# Nanobody variants against a (2Fe-2S)-binding protein

The target is a (2Fe-2S)-binding protein from Pseudomonadota: MTEKSFVAVAKVEDVPPGGKLVVEVNGVSVILCNTLDRVFAVRNLCSHAYETLECGRLRNGWISCPVHGARFDLETGDPINPPATMPIQTYEVRIVGDTIEVLA

The starting nanobody, numbered sequentially along its chain: EVQLVESGGGVVQPGGSLRLSCAASGFTISDYAMYWYRQAAGIERELIAYITRSGRLNYVDSVKGRFTISRDNSENTMYLQMNSLRAEDTGLYYCARIPPLPGPTEYEGEVKVHWGQGTLVTVSS

Folding the sequences together gives this model.
Amino acid sequence: MTEKSFVAVAKVEDVPPGGKLVVEVNGVSVILCNTLDRVFAVRNLCSHAYETLECGRLRNGWISCPVHGARFDLETGDPINPPATMPIQTYEVRIVGDTIEVLA
Amino acid sequence: EVQLVESGGGVVQPGGSLRLSCAASGFTISDYAMYWYRQAAGIERELIAYITRSGRLNYVDSVKGRFTISRDNSENTMYLQMNSLRAEDTGLYYCARIPPLPGPTEYEGEVKVHWGQGTLVTVSS
């Protein structure tokens, strides 16, 4: 069983309000999103269209898939509206000093 | 205490240029990443460009090649040079600073931002 640990992935300065940043965590594409005065981390893959999310719209705690507009809650990964029915993977985030860390 | 004052906005024709200033007081501008945002009527603020503490520059695609961010540490001022202006560039332009993070331990990833009051840019034919 592989233990999870926090991985330094980005500087806070690169994920300001409304900002999105794609990072790689242990070979997995993850998108960092700043909304609601917090940084969230979710898998950079829409569960419906299987497209990346970096071109999606970021608003009020959710991110949209650019293909069909499926929206996902960033805290839980849950789809907000059809057509998506499956959640996307979320990751725990902490900020230590000026560095964003993701638990993976 | 911390104060950001934008200036340099105005009315300009498409294709024109403007230079915005963000004068900072209460802190040393080079100790922080500094950001330009803009807000069109009825739309949320959007990030357009920023300069990191080390001086690295970043732009969103819609302004790359047209806008240049810089700072003058001796005047404690950040600038945004805007060239080849378009109608969609119309809006209220804000500078911003991310405040120092609380303590050595942070549990929720909270990020608070200091904003200026904005300067209006109108691009009209």

All structures and outcomes described here come from computation, and none is measured in an experiment.

1. What does Y35H do in the binder's CDR1? The starting design has no reliable placement on the target, so no partners can be assigned to Y35. Predicted binding is reduced. The smaller, more polar histidine ring leaves the placement uncertain, and no contact explains the decline. The start remains the incumbent, the best design so far and the one on which the next variant is built.

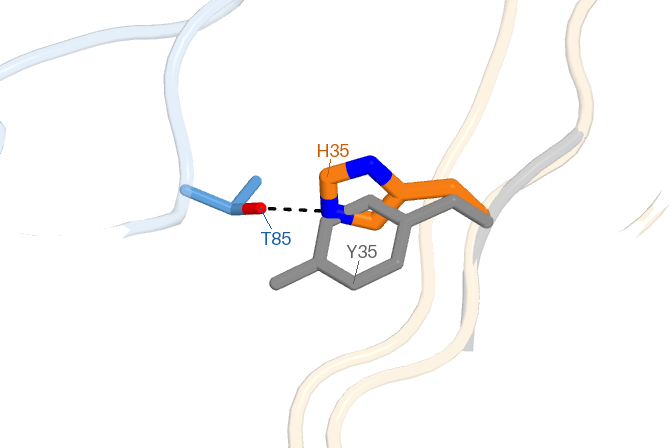
Y35H near target T85, with the old binder laid onto the new pose, the old side chain gray, the new one orange and target residues blue. Only one of the repeated predictions is pictured each time, with dashes for its possible hydrogen bonds; the text counts only contacts that most of the models share.

2. How do I98N and V111I fare together in CDR3, where neither original residue has a known partner? The calculation disfavors the pair, and the pose stays unresolved. One replacement trades a hydrocarbon side chain for an amide and the other adds a little bulk, but their effects cannot be separated.

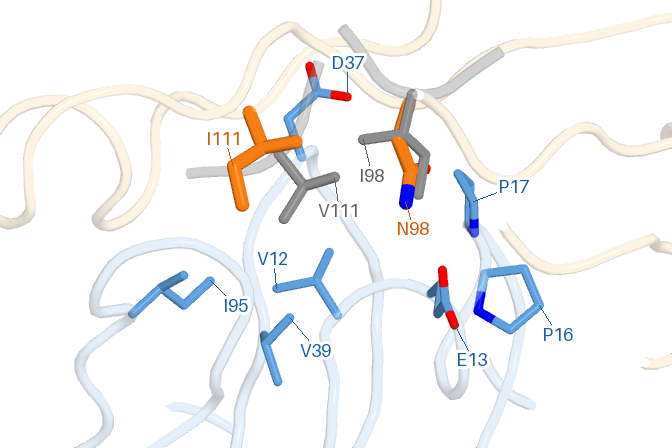
I98N and V111I with target V12, E13, P16, P17, D37, V39 and I95.

3. What about Y50Q in CDR2, at another tyrosine whose contacts are undefined? This variant is disfavored by the calculation. Glutamine can still form hydrogen bonds but lacks the broad, rigid ring. Without a trustworthy pose, we cannot tell whether that is the cause.

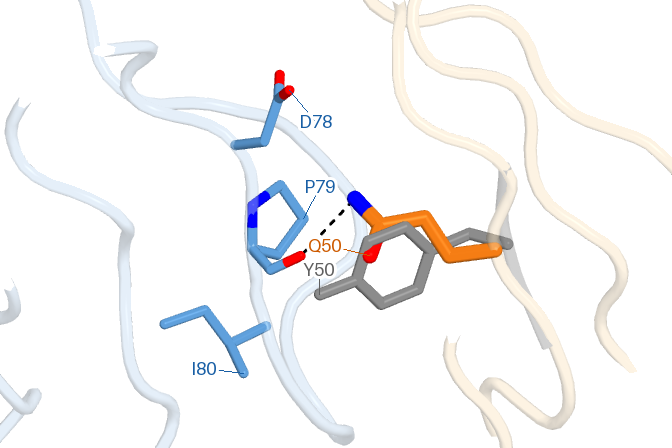
Y50Q near target D78, P79 and I80, with the old binder superposed on the new pose.

4. Suppose A33K puts a long, positively charged side chain in CDR1, where alanine has no established contact. What follows? Predicted binding is reduced. Lysine needs more room than alanine and prefers water or an acidic partner, though the modelled complex is too uncertain to show whether either need goes unmet.

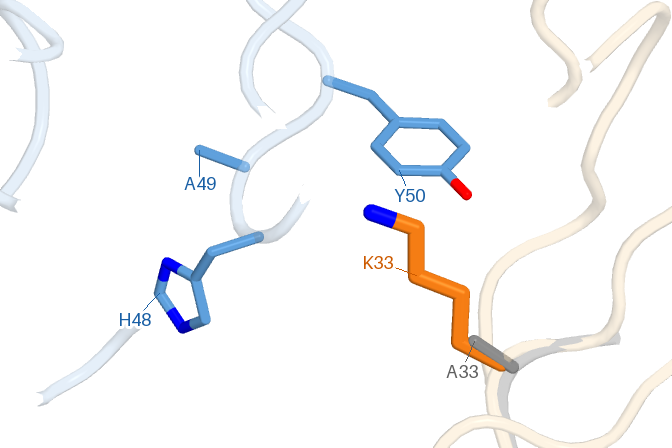
A33K near target H48, A49 and Y50, with the old binder laid onto the new pose.

5. What happens when Y107D exchanges a CDR3 aromatic ring, its partners unknown, for a short acid? The calculation disfavors the replacement. Lost packing surface and added charge are both possible causes, and there is still no dependable pose to decide between them.

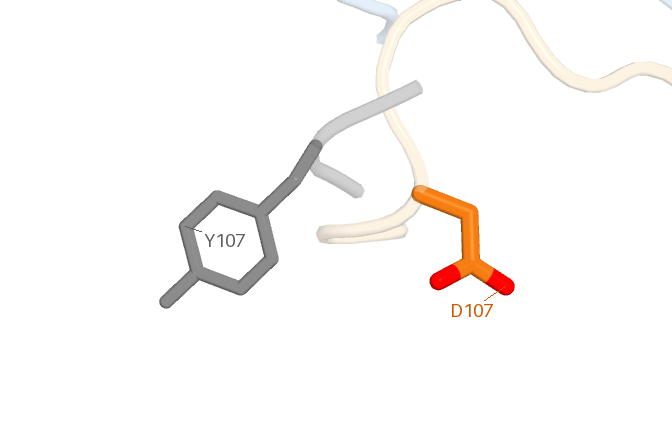
Y107D, with no target residue close enough to be drawn.

6. How does the binder respond to Y35K in CDR1 with R53H in CDR2, neither site having defined contacts? Predicted binding is reduced, and the placement remains unclear. Both variants that remove Y35 fall behind, which may reflect a use for its ring, although R53H could be responsible here.

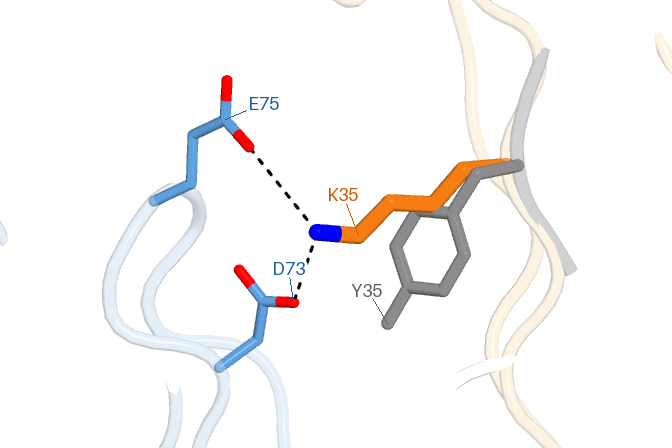
Y35K near target D73 and E75, with the old binder overlaid on the new pose.

7. And A33N, which gives that unplaced CDR1 alanine a modest, neutral amide? It is disfavored by the calculation, again with no contacts to explain why. Lysine and asparagine are both larger and more polar than alanine, so the position may prefer something small and nonpolar. The start is still the incumbent.

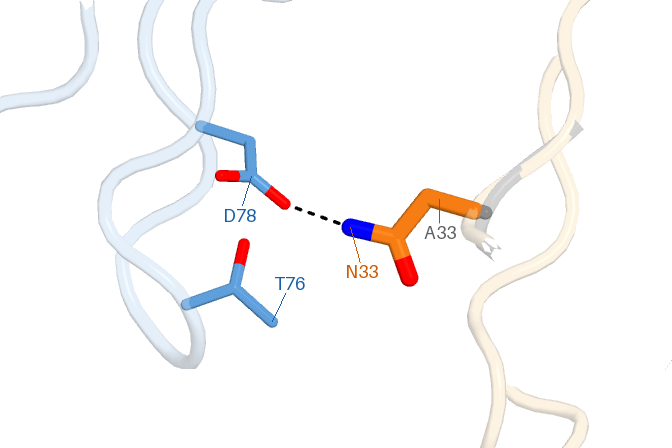
A33N near target T76 and D78, with the old binder laid onto the new pose.

8. What comes of E106V, which swaps a CDR3 glutamate with no assignable partner for a branched hydrophobic residue? Predicted binding is greatly improved. The binder now takes a definite position, with the backbone of V106 hydrogen-bonded to that of I95 in a target strand. Valine favors an extended chain and may prepare CDR3 to pair with that strand. Removing a negative charge may also help against this acid-rich part of the target. E106V is carried forward.

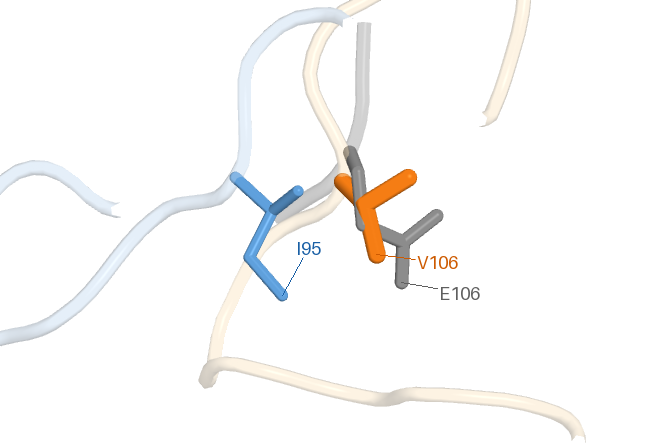
E106V with target I95.

9. What do P100L and L101D do earlier in CDR3, where neither old residue keeps a consistent contact with the target? The calculation strongly favors them, and both join E106V in the incumbent. L100 rests against target V12 and D98, while D101 makes a main-chain hydrogen bond with D98. Binder G103 and T105 gain backbone bonds with target G97, and binder R53 gains one to target E13. In exchange, R53 gives up its packing against target D98, and T105 its packing against target R94 and V96. Removing proline may free the loop to follow the target's backbone while leucine covers a nonpolar spot, but neither replacement can be credited alone.

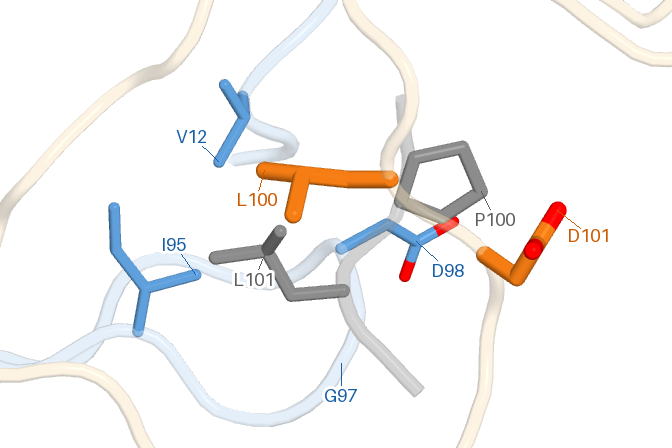
P100L and L101D with target V12, I95, G97 and D98.

10. Binder T105 and G109, both in CDR3, pair through their backbones with target G97 and V39 respectively. What follows from T105N with G109I? Predicted binding is greatly reduced. N105 holds no lasting contact, and I109 only grazes target D37, R38, V93 and I95. Binder L100 and D101 lose their hold on target D98, and gains such as a salt bridge from binder R53 to target E13 do not compensate. A branched side chain in place of glycine may keep the backbones apart, though T105N could contribute.

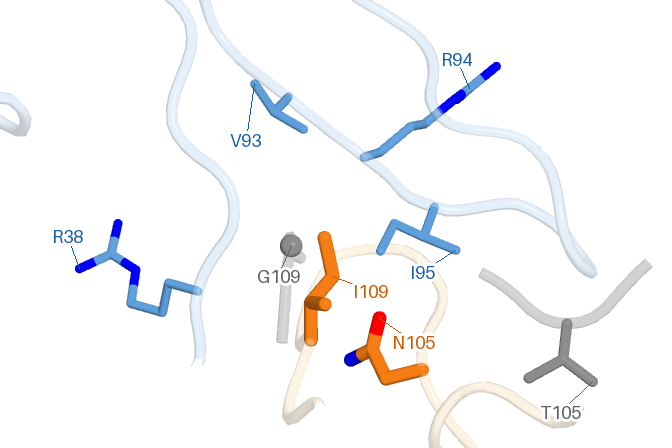
T105N and G109I with target R38, V93, R94 and I95.

11. What if T105H is made alone, at the threonine whose backbone binds target G97? Predicted binding is essentially unchanged, so the incumbent keeps T105. Histidine preserves the bond to G97, and binder E110 picks up a salt bridge with target R38 to no clear benefit. A main-chain contact can evidently survive a quite different side chain. That casts more suspicion on G109I in the previous variant, without clearing asparagine.

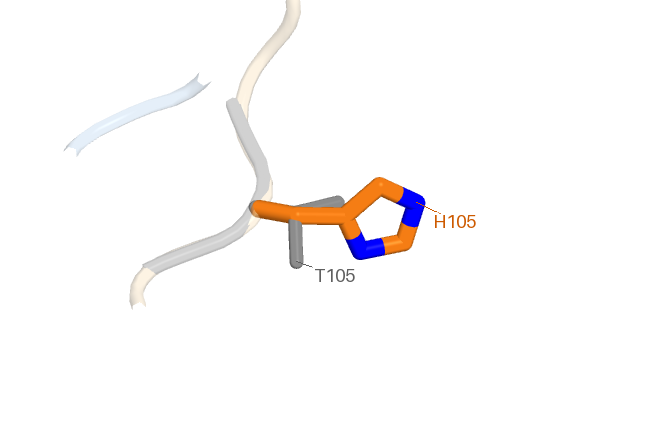
T105H, with no target residue near enough to appear.

12. Binder P102 lies against target D98. How does P102T fare at this point in CDR3? The calculation strongly disfavors it. Threonine finds no stable partner, and its neighbors D101 and G103 lose their backbone bonds with target D98 and G97. The bond from binder R53 to target E13 also disappears. Proline's ring restricts the chain, so it probably holds the flanking residues in position as well as supplying a contact of its own.

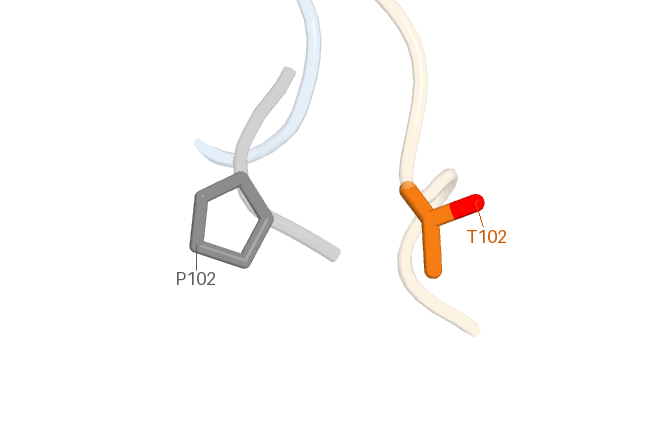
P102T, with the old binder laid onto the new pose and no target residue close enough to show.

13. What is the effect of R53K in CDR2 with G103N in CDR3, where the old residues make backbone hydrogen bonds to target E13 and G97 respectively? Predicted binding is reduced. K53 keeps the positive charge but merely brushes target E13 and D98, and N103 has no regular partner. Binder D101 and P102 also let go of target D98. Glycine may allow a bend that asparagine reproduces poorly, although the lysine's share in the result is unknown.

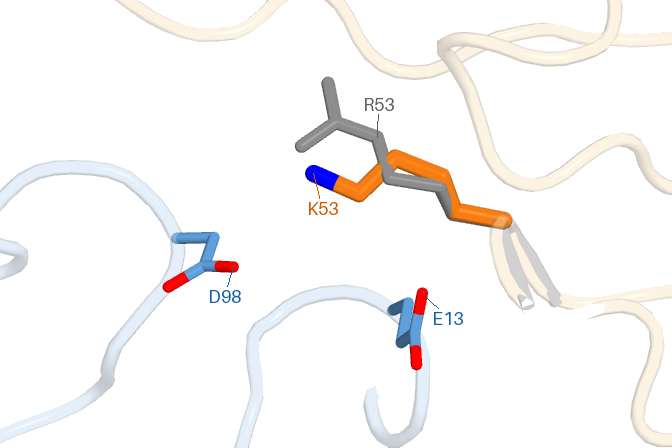
R53K with target E13 and D98.

14. In CDR3, the main chain of D101 binds target D98, and that of G109 binds target V39. Where do D101N and G109Y lead? The variant is strongly disfavored by the calculation. N101 hardly reaches target G97, and Y109 makes only glancing contact with target D37, R38, V39 and I95. Packing of binder I98 on target V12 and of binder P102 on target D98 is lost too. Both variants with a bulky residue at 109 lose the bond to V39, suggesting little room there, but each carries a second replacement.

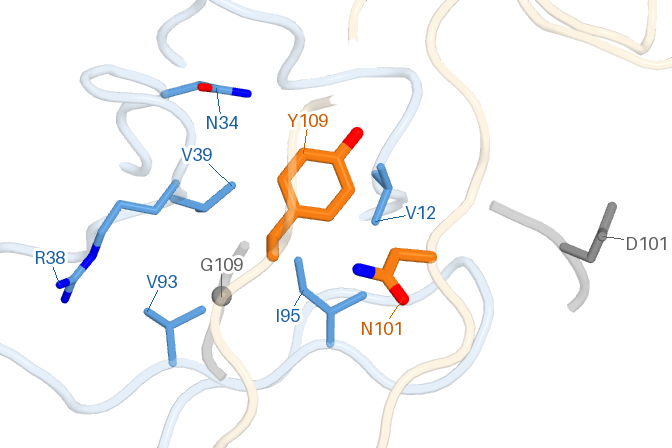
D101N and G109Y with target V12, N34, R38, V39, V93 and I95.

15. How about R53S with I98F, given that binder R53 hydrogen-bonds to target E13 and binder I98 sits against target V12 and P16? Predicted binding is sharply reduced. S53 scarcely meets E13, whereas F98 spreads over target V12, E13, P16 and P17, and binder V111 adds packing on target D37 and V39. Yet binder L100, D101 and P102 all lose contacts with target D98. The larger ring may displace that stretch of CDR3, or losing arginine may loosen it. Either way, extra packing in one place need not improve the whole interface.

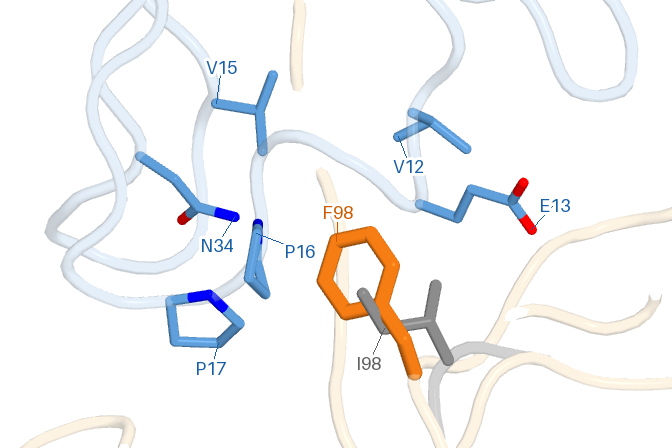
I98F with target V12, E13, V15, P16, P17 and N34.

16. Binder P104 only skims target V96, while binder Y107 both packs against target I95 and pairs with its backbone. What do P104Y and Y107G do to CDR3? The calculation disfavors the combination. Y104 gains a backbone bond with target G97, but G107 has just faint contact with target E92, V93 and R94. Binder R53, D101 and P102 lose contacts as well. Glycine removes the ring that covers I95 and makes the chain more flexible, which plausibly outweighs the new bond, though losing proline may also cost something.

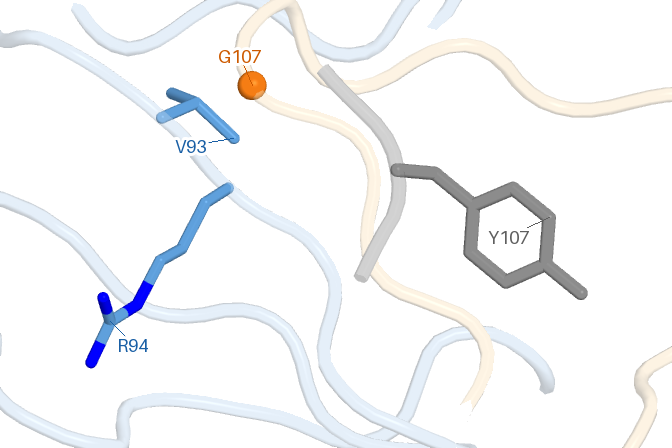
Y107G near target V93 and R94, with the old binder superposed on the new pose.

17. Y50 in CDR2 hydrogen-bonds to target D14, and V111 in CDR3 touches target V12 while its backbone pairs with target D37. What results from Y50G with V111H? Predicted binding is greatly reduced. Neither new residue stays in contact, and the binder shifts. Despite some new contacts, it loses the packing of Y35 on target E13, the salt bridge from R56 to E13, and the packing of I98 on target V12. Deleting a hydrogen-bonding ring and putting a larger, polar residue beside V12 probably remove supports for the original pose, in unknown proportion.

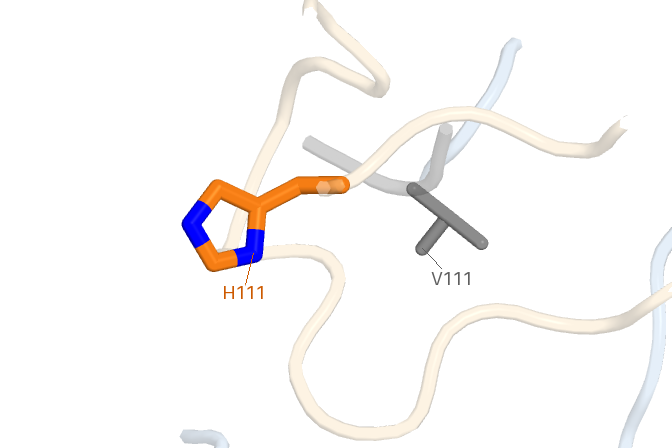
V111H, with the old binder laid onto the new pose and no target residue within drawing range.

18. What happens with V106Y and V111K, when the incumbent's V106 leans on target R94 and its V111 engages target V12 and D37? This pair is strongly disfavored by the calculation, and the pose moves. Y106 ends up loosely beside target N34, D37, R38 and V39, K111 has no persistent contact, and binder L100 leaves target V12 and D98. Compact valines probably suit both the extended loop and its close fit. Histidine and lysine at 111 each accompany a shifted pose, although neither is tested alone.

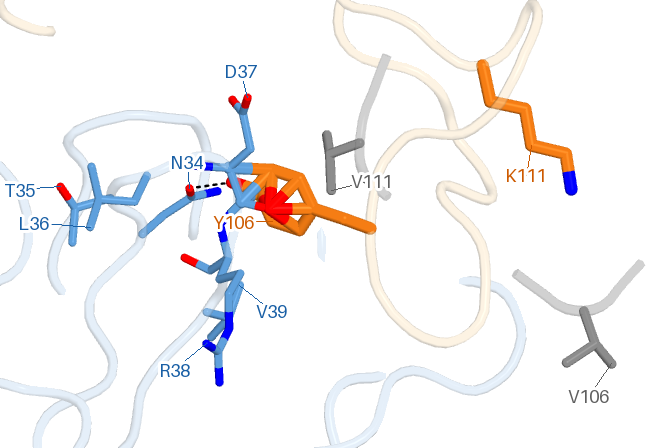
V106Y and V111K near target N34, D37, R38 and V39, with the old binder overlaid on the new pose.

19. R56 in CDR2 forms salt bridges with E13 and D14 on a short target helix. What does R56F do? Predicted binding is greatly reduced. Phenylalanine makes no sustained contact, and the losses extend to the contacts of binder R53 with target E13, binder I98 with target V12, and binder D101 with target D98. A neutral ring cannot pair with carboxylates as arginine does, so the salt bridges probably help seat CDR3 as well as CDR2.

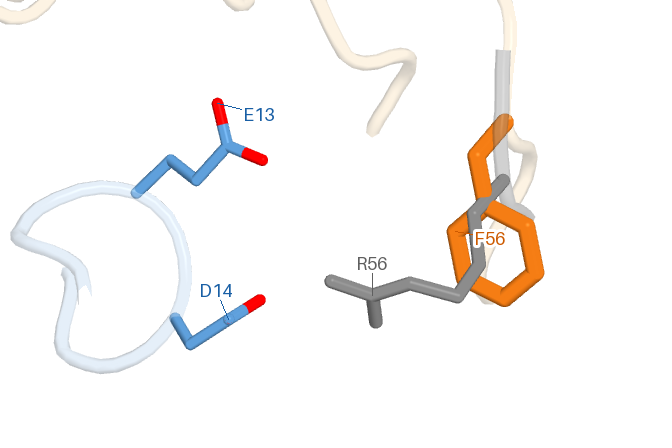
R56F with target E13 and D14.

The best design overall is variant 9, which carries E106V, P100L and L101D. Its predicted binding is greatly improved over the start, and its interface is modelled with moderate confidence.

Its sequence is: EVQLVESGGGVVQPGGSLRLSCAASGFTISDYAMYWYRQAAGIERELIAYITRSGRLNYVDSVKGRFTISRDNSENTMYLQMNSLRAEDTGLYYCARIPLDPGPTVYEGEVKVHWGQGTLVTVSS

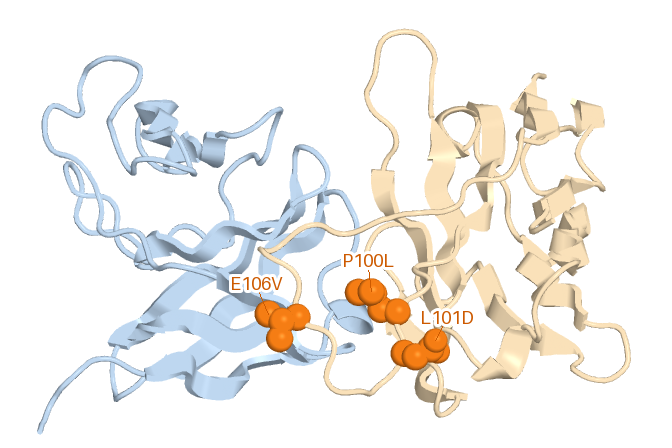
The whole final complex, with the target pale blue, the binder pale orange and the side chains that differ from the start as orange spheres.

What, then, does this target want from a binder? The predictions favor a CDR3 that lays its backbone against the target's: binder D101 with target D98, G103 and T105 with target G97, Y107 with target I95, G109 with target V39, and V111 with target D37. Single replacements support valine over glutamate at 106 and proline over threonine at 102, while 105 accepts threonine or histidine. Paired replacements suggest, less firmly, keeping L100 with D101, glycine at 103 and 109, and tyrosine at 107.

Around that backbone pairing, the predictions favor aliphatic side chains at binder 98, 100 and 111 to cover target V12. The target's acidic E13 and D14 are best met by a positive charge at binder 56, supported by hydrogen bonds from Y35, Y50 and R53. Binder Y37, V113 and W115 rest on target P17 in the model, though no variant tests them. The calculation disfavors trading R56 for a neutral ring or giving up the proline at 102, and it also ranks down variants that put bulk at 109 or a large polar side chain at 111.